# Tuning a minibinder against an archaeal N-acetyltransferase

The target is an N-acetyltransferase from a Hadesarchaea archaeon. The site spans several strands and their neighbouring helices and loops, mixing exposed hydrophobic side chains with charged ones.

Target sequence: MRVEKSREGNLQRYECWDTFTVAGFAVVRIDECVQILDINVRREWRGRGVGSGLLAAILDDFGDRRITAEVFEERLPWYERSGFRRVGEKGPLVVVEFSPSLTRKGASGNP

The starting minibinder, 73 residues long: MLEEIKKLIESGEFNEEEEVPEGIEMIKEMPVEELKELLKFIKKEVGDGPDSRKYKKAMAALISKIKELLAAQ

The two are predicted to dock like this:
């Protein structure tokens, strides 16, 4: 499976492809920080790493930036495994944030 | 009623914004024990389901309404 990217304005779309079918997609909005708007995986593809692959692609592109999302608390462990932490709430959703100064490996930065 | 709503959630039809008001009307008359079961079901689905704007809005509205109804008991 492969991830294809496209950009339109301040929105970037990721599509995870299986041969002829989009198994899942993600959309981010790129402003002062990056906001994950969508991660959508087809039911038949769930539990196969499609969502994790989409999130990894986002982090590969924007892991040097602050990234936020509004997610269900039940998804929080999944986001936390990728370096996000809970920073707030919005109704029944929680706000999570990836902060490169807190999650960066080799904080010294020596090349 | 409980099984009918579960099927709608599993099919994805219940996550359209137009369907949320009808879904809320369906759950208003459900017994407390069915509301508790539905809440467990939704929480399991959202923990494993899509993380898209429309889906989150629909499921958040259902969760909020179920919690409101349970609190009124």
């Amino acid at each position: 499976m492969r991830v294809e990217k496209s950009r339109e304005g301040n929105l970037q779309r990721y599509e995870c492809w299986d041969t002829f079918t989009v198994a899942g997609f993600a959309v981010v909005r790129i402003d002062e920080c990056v906001q994950i708007l969508d991660i959508n995986v087809r039911r038949e593809w769930r539990g196969r790493g499609v969502g994790s692959g989409l999130l990894a692609a986002i982090l590969d592109d924007f892991g040097d930036r602050r990234i936020t999302a509004e997610v269900f608390e039940e998804r929080l462990p999944w986001y936390e495994r990728s370096g996000f932490r809970r920073v707030g709430e919005k109704g029944p959703l929680v706000v999570v944030e990836f902060s490169p100064s807190l999650t960066r490996k080799g904080a010294s930065g020596n090349p | 009623m409980l099984e009918e709503i579960k099927k709608l959630i599993e099919s994805g039809e219940f996550n359209e914004e137009e369907e949320v008001p009808e879904g809320i009307e369906m759950i208003k008359e459900m017994p407390v024990e069915e509301l508790k079961e539905l809440l467990k079901f939704i929480k399991k689905e959202v923990g494993d389901g899509p993380d898209s704007r429309k889906y989150k809005k629909a499921m958040a509205a259902l969760i909020s309404k179920i919690k409101e109804l349970l609190a009124a008991q």

All structures here, and all verdicts on whether a mutation helps binding, are computed rather than measured.

In the starting model, a binder loop around positions 49 to 52 lies against the target strand containing L37, D38, I39 and N40. Binder helices 3 and 4 flank this loop and meet the target's F72. Each round mutates the incumbent, the best design so far, and mutations carry forward only when the variant replaces it.

## Round 1: V46A + K56Q

With V46A + K56Q, predicted affinity decreases sharply. Binder V46 rests against target F72 and E74, while binder K56 touches F72 and hydrogen-bonds to the target's E70 backbone. The variant cannot be placed reliably. Shortening both side chains may strip support from around F72, though their effects cannot be separated.

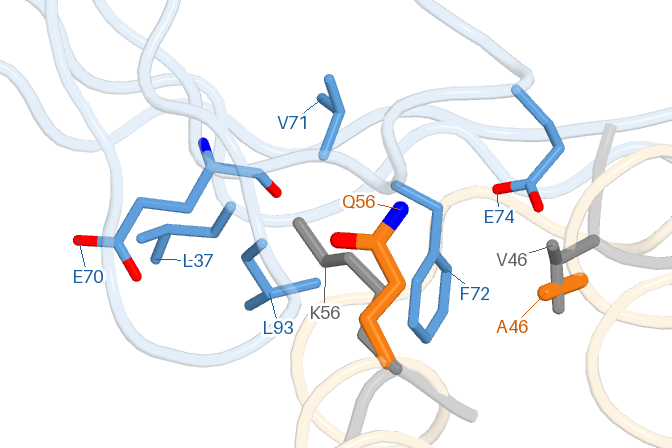
V46A + K56Q near target E70, F72 and E74, with old side chains in gray, new ones in orange and target residues in blue. In every panel, a dashed line is a polar contact in that particular model; the discussion ignores those that don't recur across predictions.

## Round 2: E19Q + S52T + M59V

E19Q + S52T + M59V scores above the starting design and becomes the incumbent. Threonine, a methyl group larger than serine, keeps position 52 against target D38 and also reaches N40. Binder V59 stays on target F72, binder Y55 joins it, and binder I63 moves from that ring to target P92. Position 19 makes no lasting contact. Better packing is plausible, but no single mutation can take the credit.

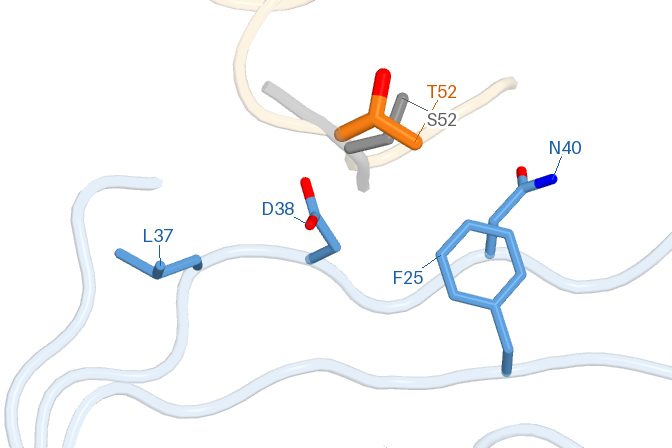
S52T beside target F25, L37, D38 and N40.

## Round 3: E10D + K56Y + V59I

E10D + K56Y + V59I comes out far behind in the prediction. In the incumbent, E10 makes a backbone hydrogen bond to target R43, and K56 and V59 both touch target F72. No dependable arrangement emerges for the variant. Larger residues may crowd F72, and tyrosine probably cannot reproduce lysine's bond to the target's E70 backbone.

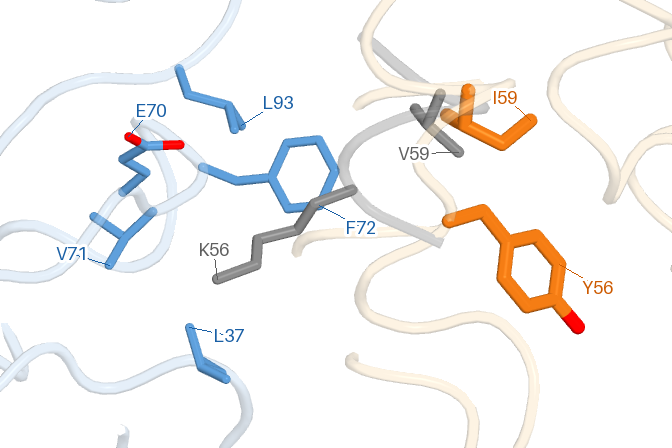
K56Y + V59I with target L37, E70, F72 and L93.

## Round 4: P31S

P31S leaves predicted affinity about the same, so the incumbent stays. Neither proline nor serine at this binder loop position makes steady contact with the target, which fits the neutral result.

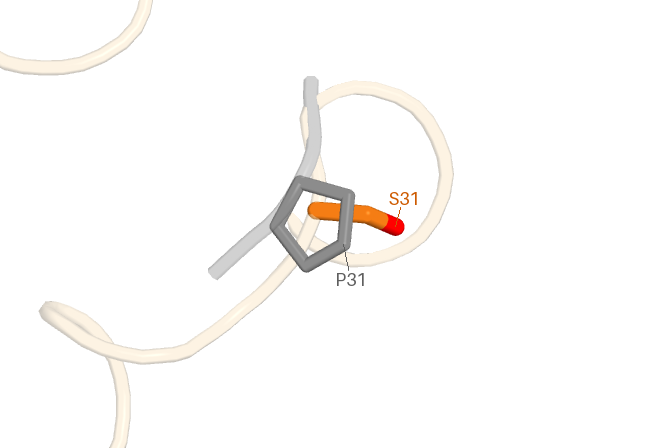
P31S, with no target residue near enough to draw.

## Round 5: D51A

Predicted affinity increases with D51A, and the mutation is kept. This loop position retains its backbone-to-backbone hydrogen bond with target I39 but gives up aspartate's bond to target Y79. Binder P50 now touches I39, and target R46 trades a hydrogen bond with binder D48 for a salt bridge with binder E45. Taking the aspartate's charge out of water may have cost more than its hydrogen bond repaid.

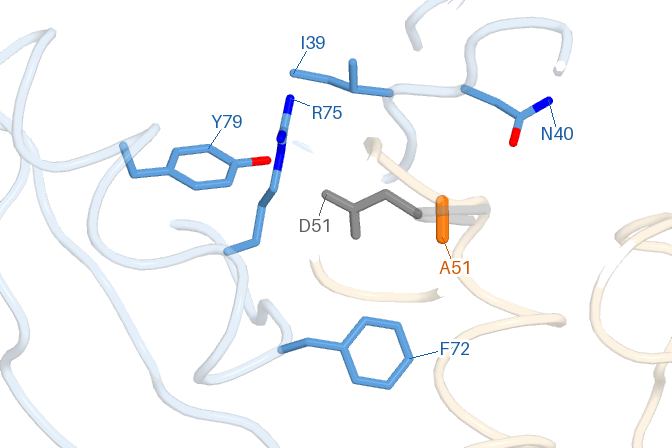
D51A among target I39, F72, R75 and Y79.

## Round 6: A51E + T52S + R53E

The modelled interface deteriorates under A51E + T52S + R53E. Binder E51 gains a salt bridge to target R75 and a hydrogen bond to Y79. However, serine at 52 loses threonine's packing against target F25 and N40. The charge reversal at 53, in helix 4, removes a salt bridge with target D38 and packing on L37. Those losses, and an acid facing an acid, may outweigh the new bonds.

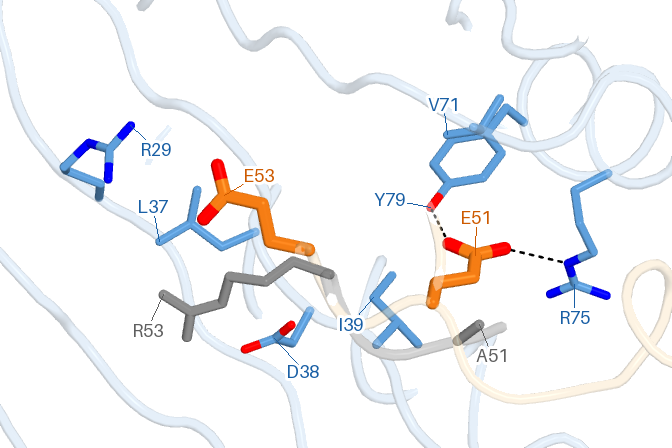
A51E + R53E near target L37, D38, R75 and Y79.

## Round 7: E45D + D48Q

E45D + D48Q, both in helix 3, scores below the incumbent. Binder E45 forms salt bridges with target R43 and R46, whereas the shorter aspartate reaches only R43. Position 48 grazes target R46 and R75 either way, so lost reach at 45 is the more visible explanation.

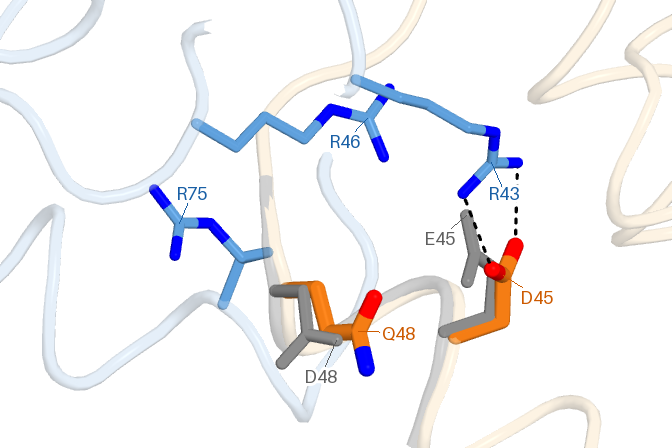
E45D + D48Q with target R43, R46 and R75.

## Round 8: M1G + G47A

M1G + G47A comes out ahead in the prediction, and both mutations carry forward. Alanine at 47 preserves the backbone hydrogen bond to target R75 and adds packing against target E74. It also suits a helix better than glycine does, which may steady helix 3. Position 1 has no stable contact, though its contribution cannot be excluded.

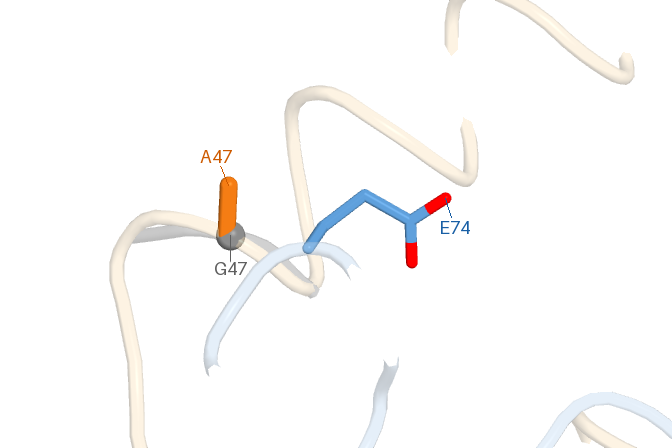
G47A next to target E74.

## Round 9: K7A + D48K

Predicted affinity is higher with K7A + D48K, giving a new incumbent. The contacts do not explain why. Position 7, in helix 1, stays off the interface, K48 only brushes target R75, and binder E10 and E45 lose their bonds to target arginines. Removing an acid near the C-terminal end of helix 3 could stabilise that helix, but this is conjecture.

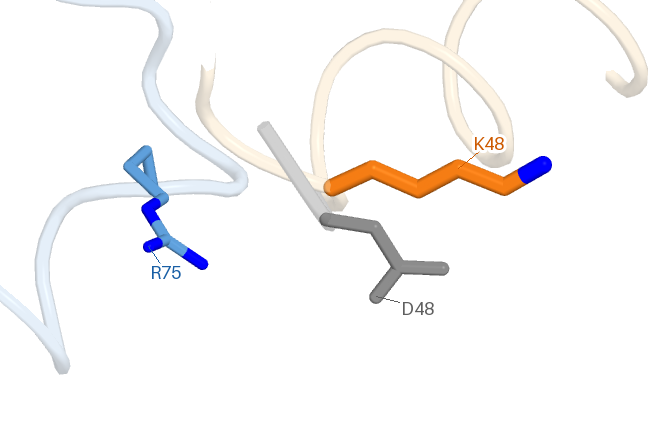
D48K beside target R75.

## Round 10: P50Y + I63M + S64M

P50Y + I63M + S64M lowers predicted affinity. Tyrosine keeps the loop's contacts with target N40, V41 and R46 and adds a hydrogen bond to target R75. In helix 4, packing on target P92 passes from position 63 to 64, while binder E45 regains its salt bridge to R46. These contacts look favourable, so the cost may lie elsewhere, perhaps in losing proline's rigidity.

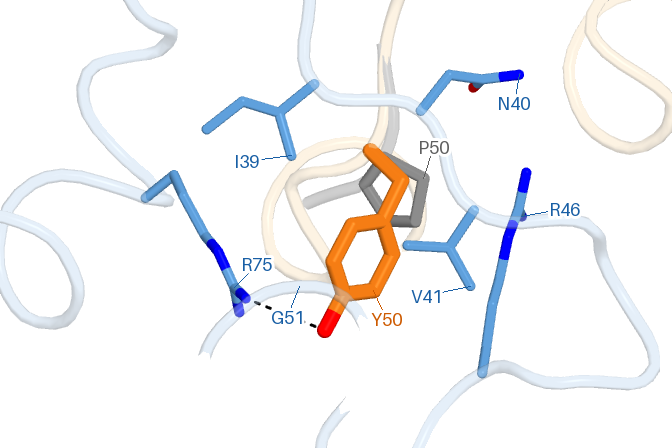
P50Y among target N40, V41, R46 and R75.

## Round 11: S11T + P21A + K67R

The modelled interface improves with S11T + P21A + K67R, and all are retained. None of the old residues has a steady contact. Now binder T11 lightly touches target R43 and R46, and binder R67 just reaches target P92. Position 21 remains off the interface, although replacing proline may help helix 2 form. Such faint contacts leave the cause uncertain.

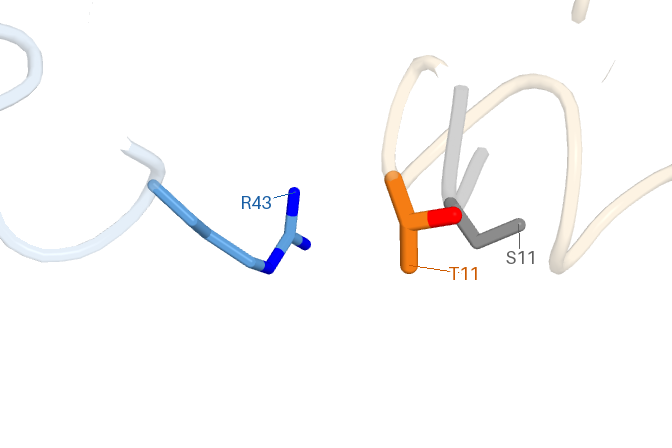
S11T near target R43.

## Round 12: T11Q + V59Y

T11Q + V59Y scores far below the incumbent, and the prediction no longer settles on a trustworthy complex. Binder T11 only skims target R43 and R46, while V59 sits directly against target F72. A reasonable inference is that tyrosine is too large for the space valine fills.

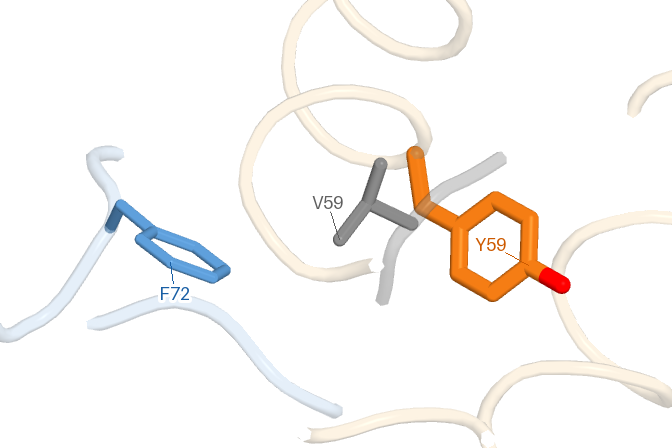
V59Y beside target F72.

## Round 13: T11E + A47N

Predicted affinity decreases with T11E + A47N. The contacts offer little explanation: position 11 still grazes target R43 and R46, and position 47 still meets target E74 and bonds to R75. Asparagine's weaker preference for helices, compared with alanine's, could play a part.

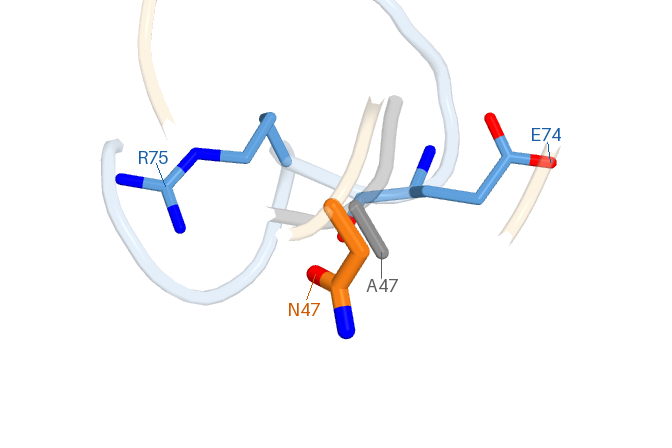
A47N with target E74 and R75.

## Round 14: A47D + Y55E + A60L

The modelled interface deteriorates severely with A47D + Y55E + A60L, leaving the binder's placement uncertain. In the incumbent, A47 lies against target E74, Y55 against target F72, and A60 against target P92 and L93. Each mutation has a possible cost: aspartate faces another acid, glutamate removes aromatic packing, and leucine may overfill a snug space.

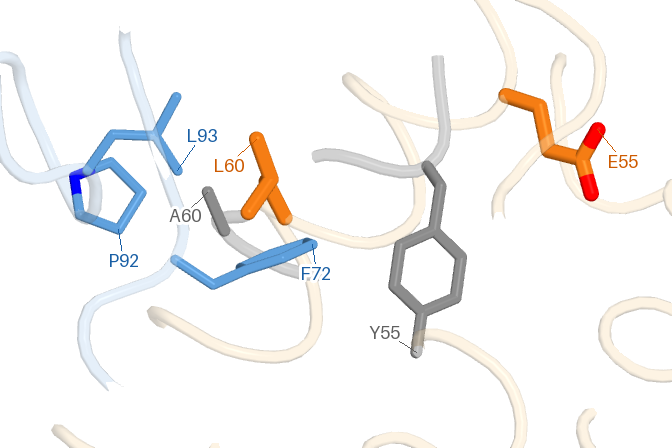
Y55E + A60L near target F72, P92 and L93.

## Round 15: G49E

G49E alone makes predicted affinity much lower. The loop glycine hardly contacts target R75. Glutamate leans on target R46 instead, the binder shifts, and its P50 loses contact with target N40, V41 and R46. Glycine probably permits a backbone shape or close approach that glutamate cannot.

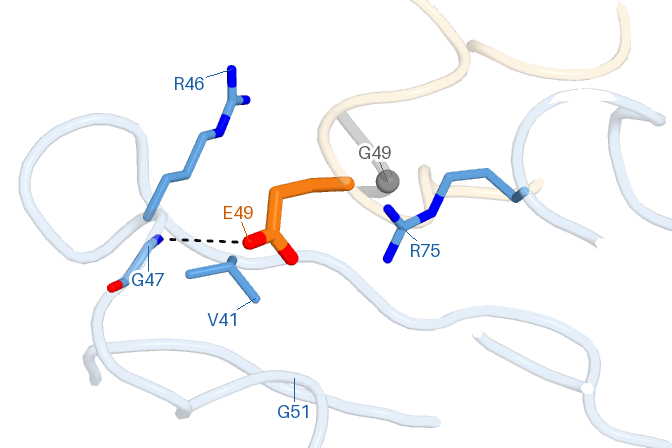
G49E with target V41, R46 and R75.

## Round 16: G1M + A51M

G1M + A51M falls far behind in the prediction. Position 1 still has no stable contact. Methionine at 51 keeps the backbone bond with target I39 and reaches target F72, but binder Y55 comes off that ring. Binder P50 also leaves target N40, and binder K56 loses a hydrogen bond to the target's L37 backbone. The long side chain appears to gain its contact at its neighbours' expense.

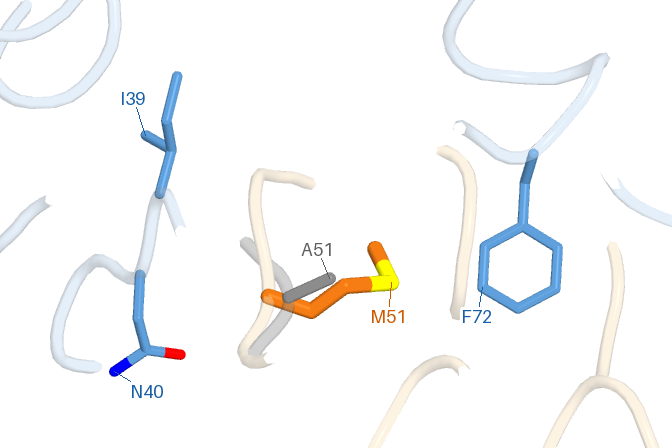
A51M among target I39, N40 and F72.

## Round 17: A51S + T52P

With A51S + T52P, predicted affinity decreases steeply. Position 51 still bonds to target I39, and 52 still touches target N40. However, binder P50 exchanges target N40 and R46 for I39, and binder K56 again loses its bond to target L37. Proline's constrained backbone, serine's polarity or both may disturb how the loop sits.

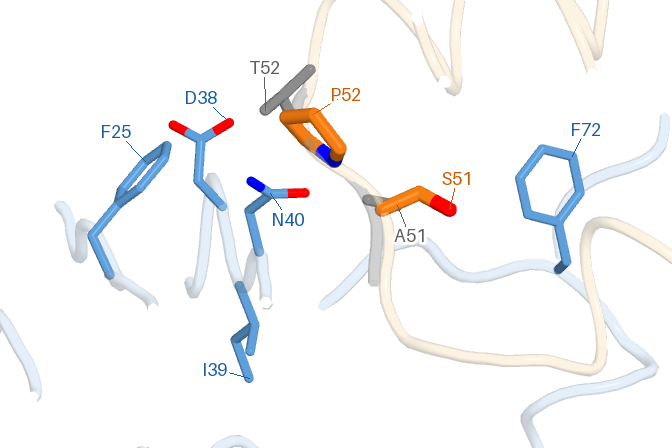
A51S + T52P beside target D38, I39 and N40.

## Round 18: T52S + R53Y + R67K

T52S + R53Y + R67K scores far below the incumbent. Tyrosine at 53 keeps the backbone hydrogen bond to target D38 but loses arginine's salt bridge there and its packing on target L37. Serine at 52 only brushes target D38 and N40, and position 67 loses its faint contact with target P92. The losses at 52 and 53 echo round 6, but both rounds change these positions together.

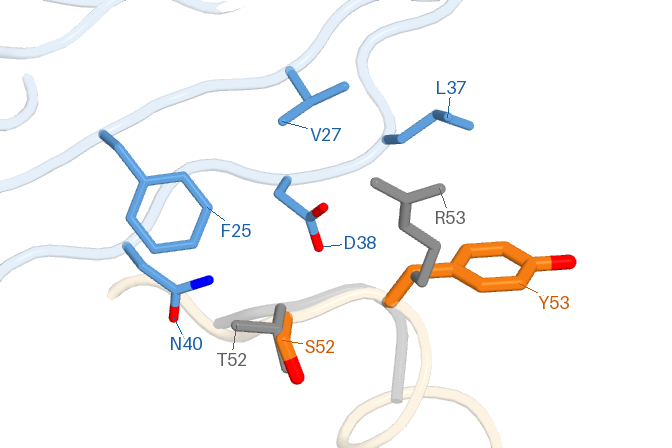
T52S + R53Y near target F25, L37, D38 and N40.

## What this target wants from a binder

The best design overall comes from round 11, and its predicted affinity is far higher than the starting design's. It carries M1G + K7A + S11T + E19Q + P21A + G47A + D48K + D51A + S52T + M59V + K67R, and its interface is modelled with confidence.

Final sequence: GLEEIKALIETGEFNEEEQVAEGIEMIKEMPVEELKELLKFIKKEVAKGPATRKYKKAVAALISKIRELLAAQ

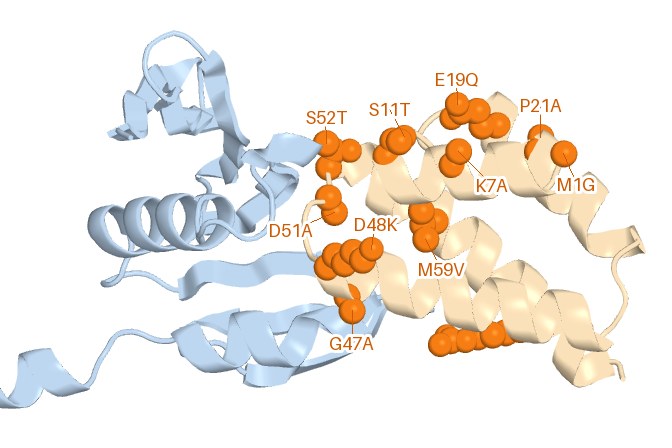
The final complex, with the target in pale blue, the binder in pale orange and side chains that differ from the start as orange spheres.

Along the target strand from L37 to V41, the predictions favour a compact binder loop: glycine at 49, proline at 50, alanine at 51 and threonine at 52. Position 51 bonds to target I39 through its backbone, so a small nonpolar side chain appears to suffice. Long, positive side chains are favoured just after the loop, with binder R53 pairing with target D38 and binder K56 reaching the target's backbone at L37 and E70.

Around target F72, the favoured binder surface combines valines at 46 and 59, an aromatic ring at 55 and the lysine at 56. Alanine suits position 47 against target E74, while binder A60 and I63 cover target P92.

The predictions disfavour glutamate in place of the loop glycine, bulk or negative charge at 51, and designs that give up R53 or K56 or enlarge positions 59 or 60, although most of that evidence comes from combined mutations. An added contact is no guarantee of progress: several variants gain one and still score lower, often while loosening contacts the binder already has.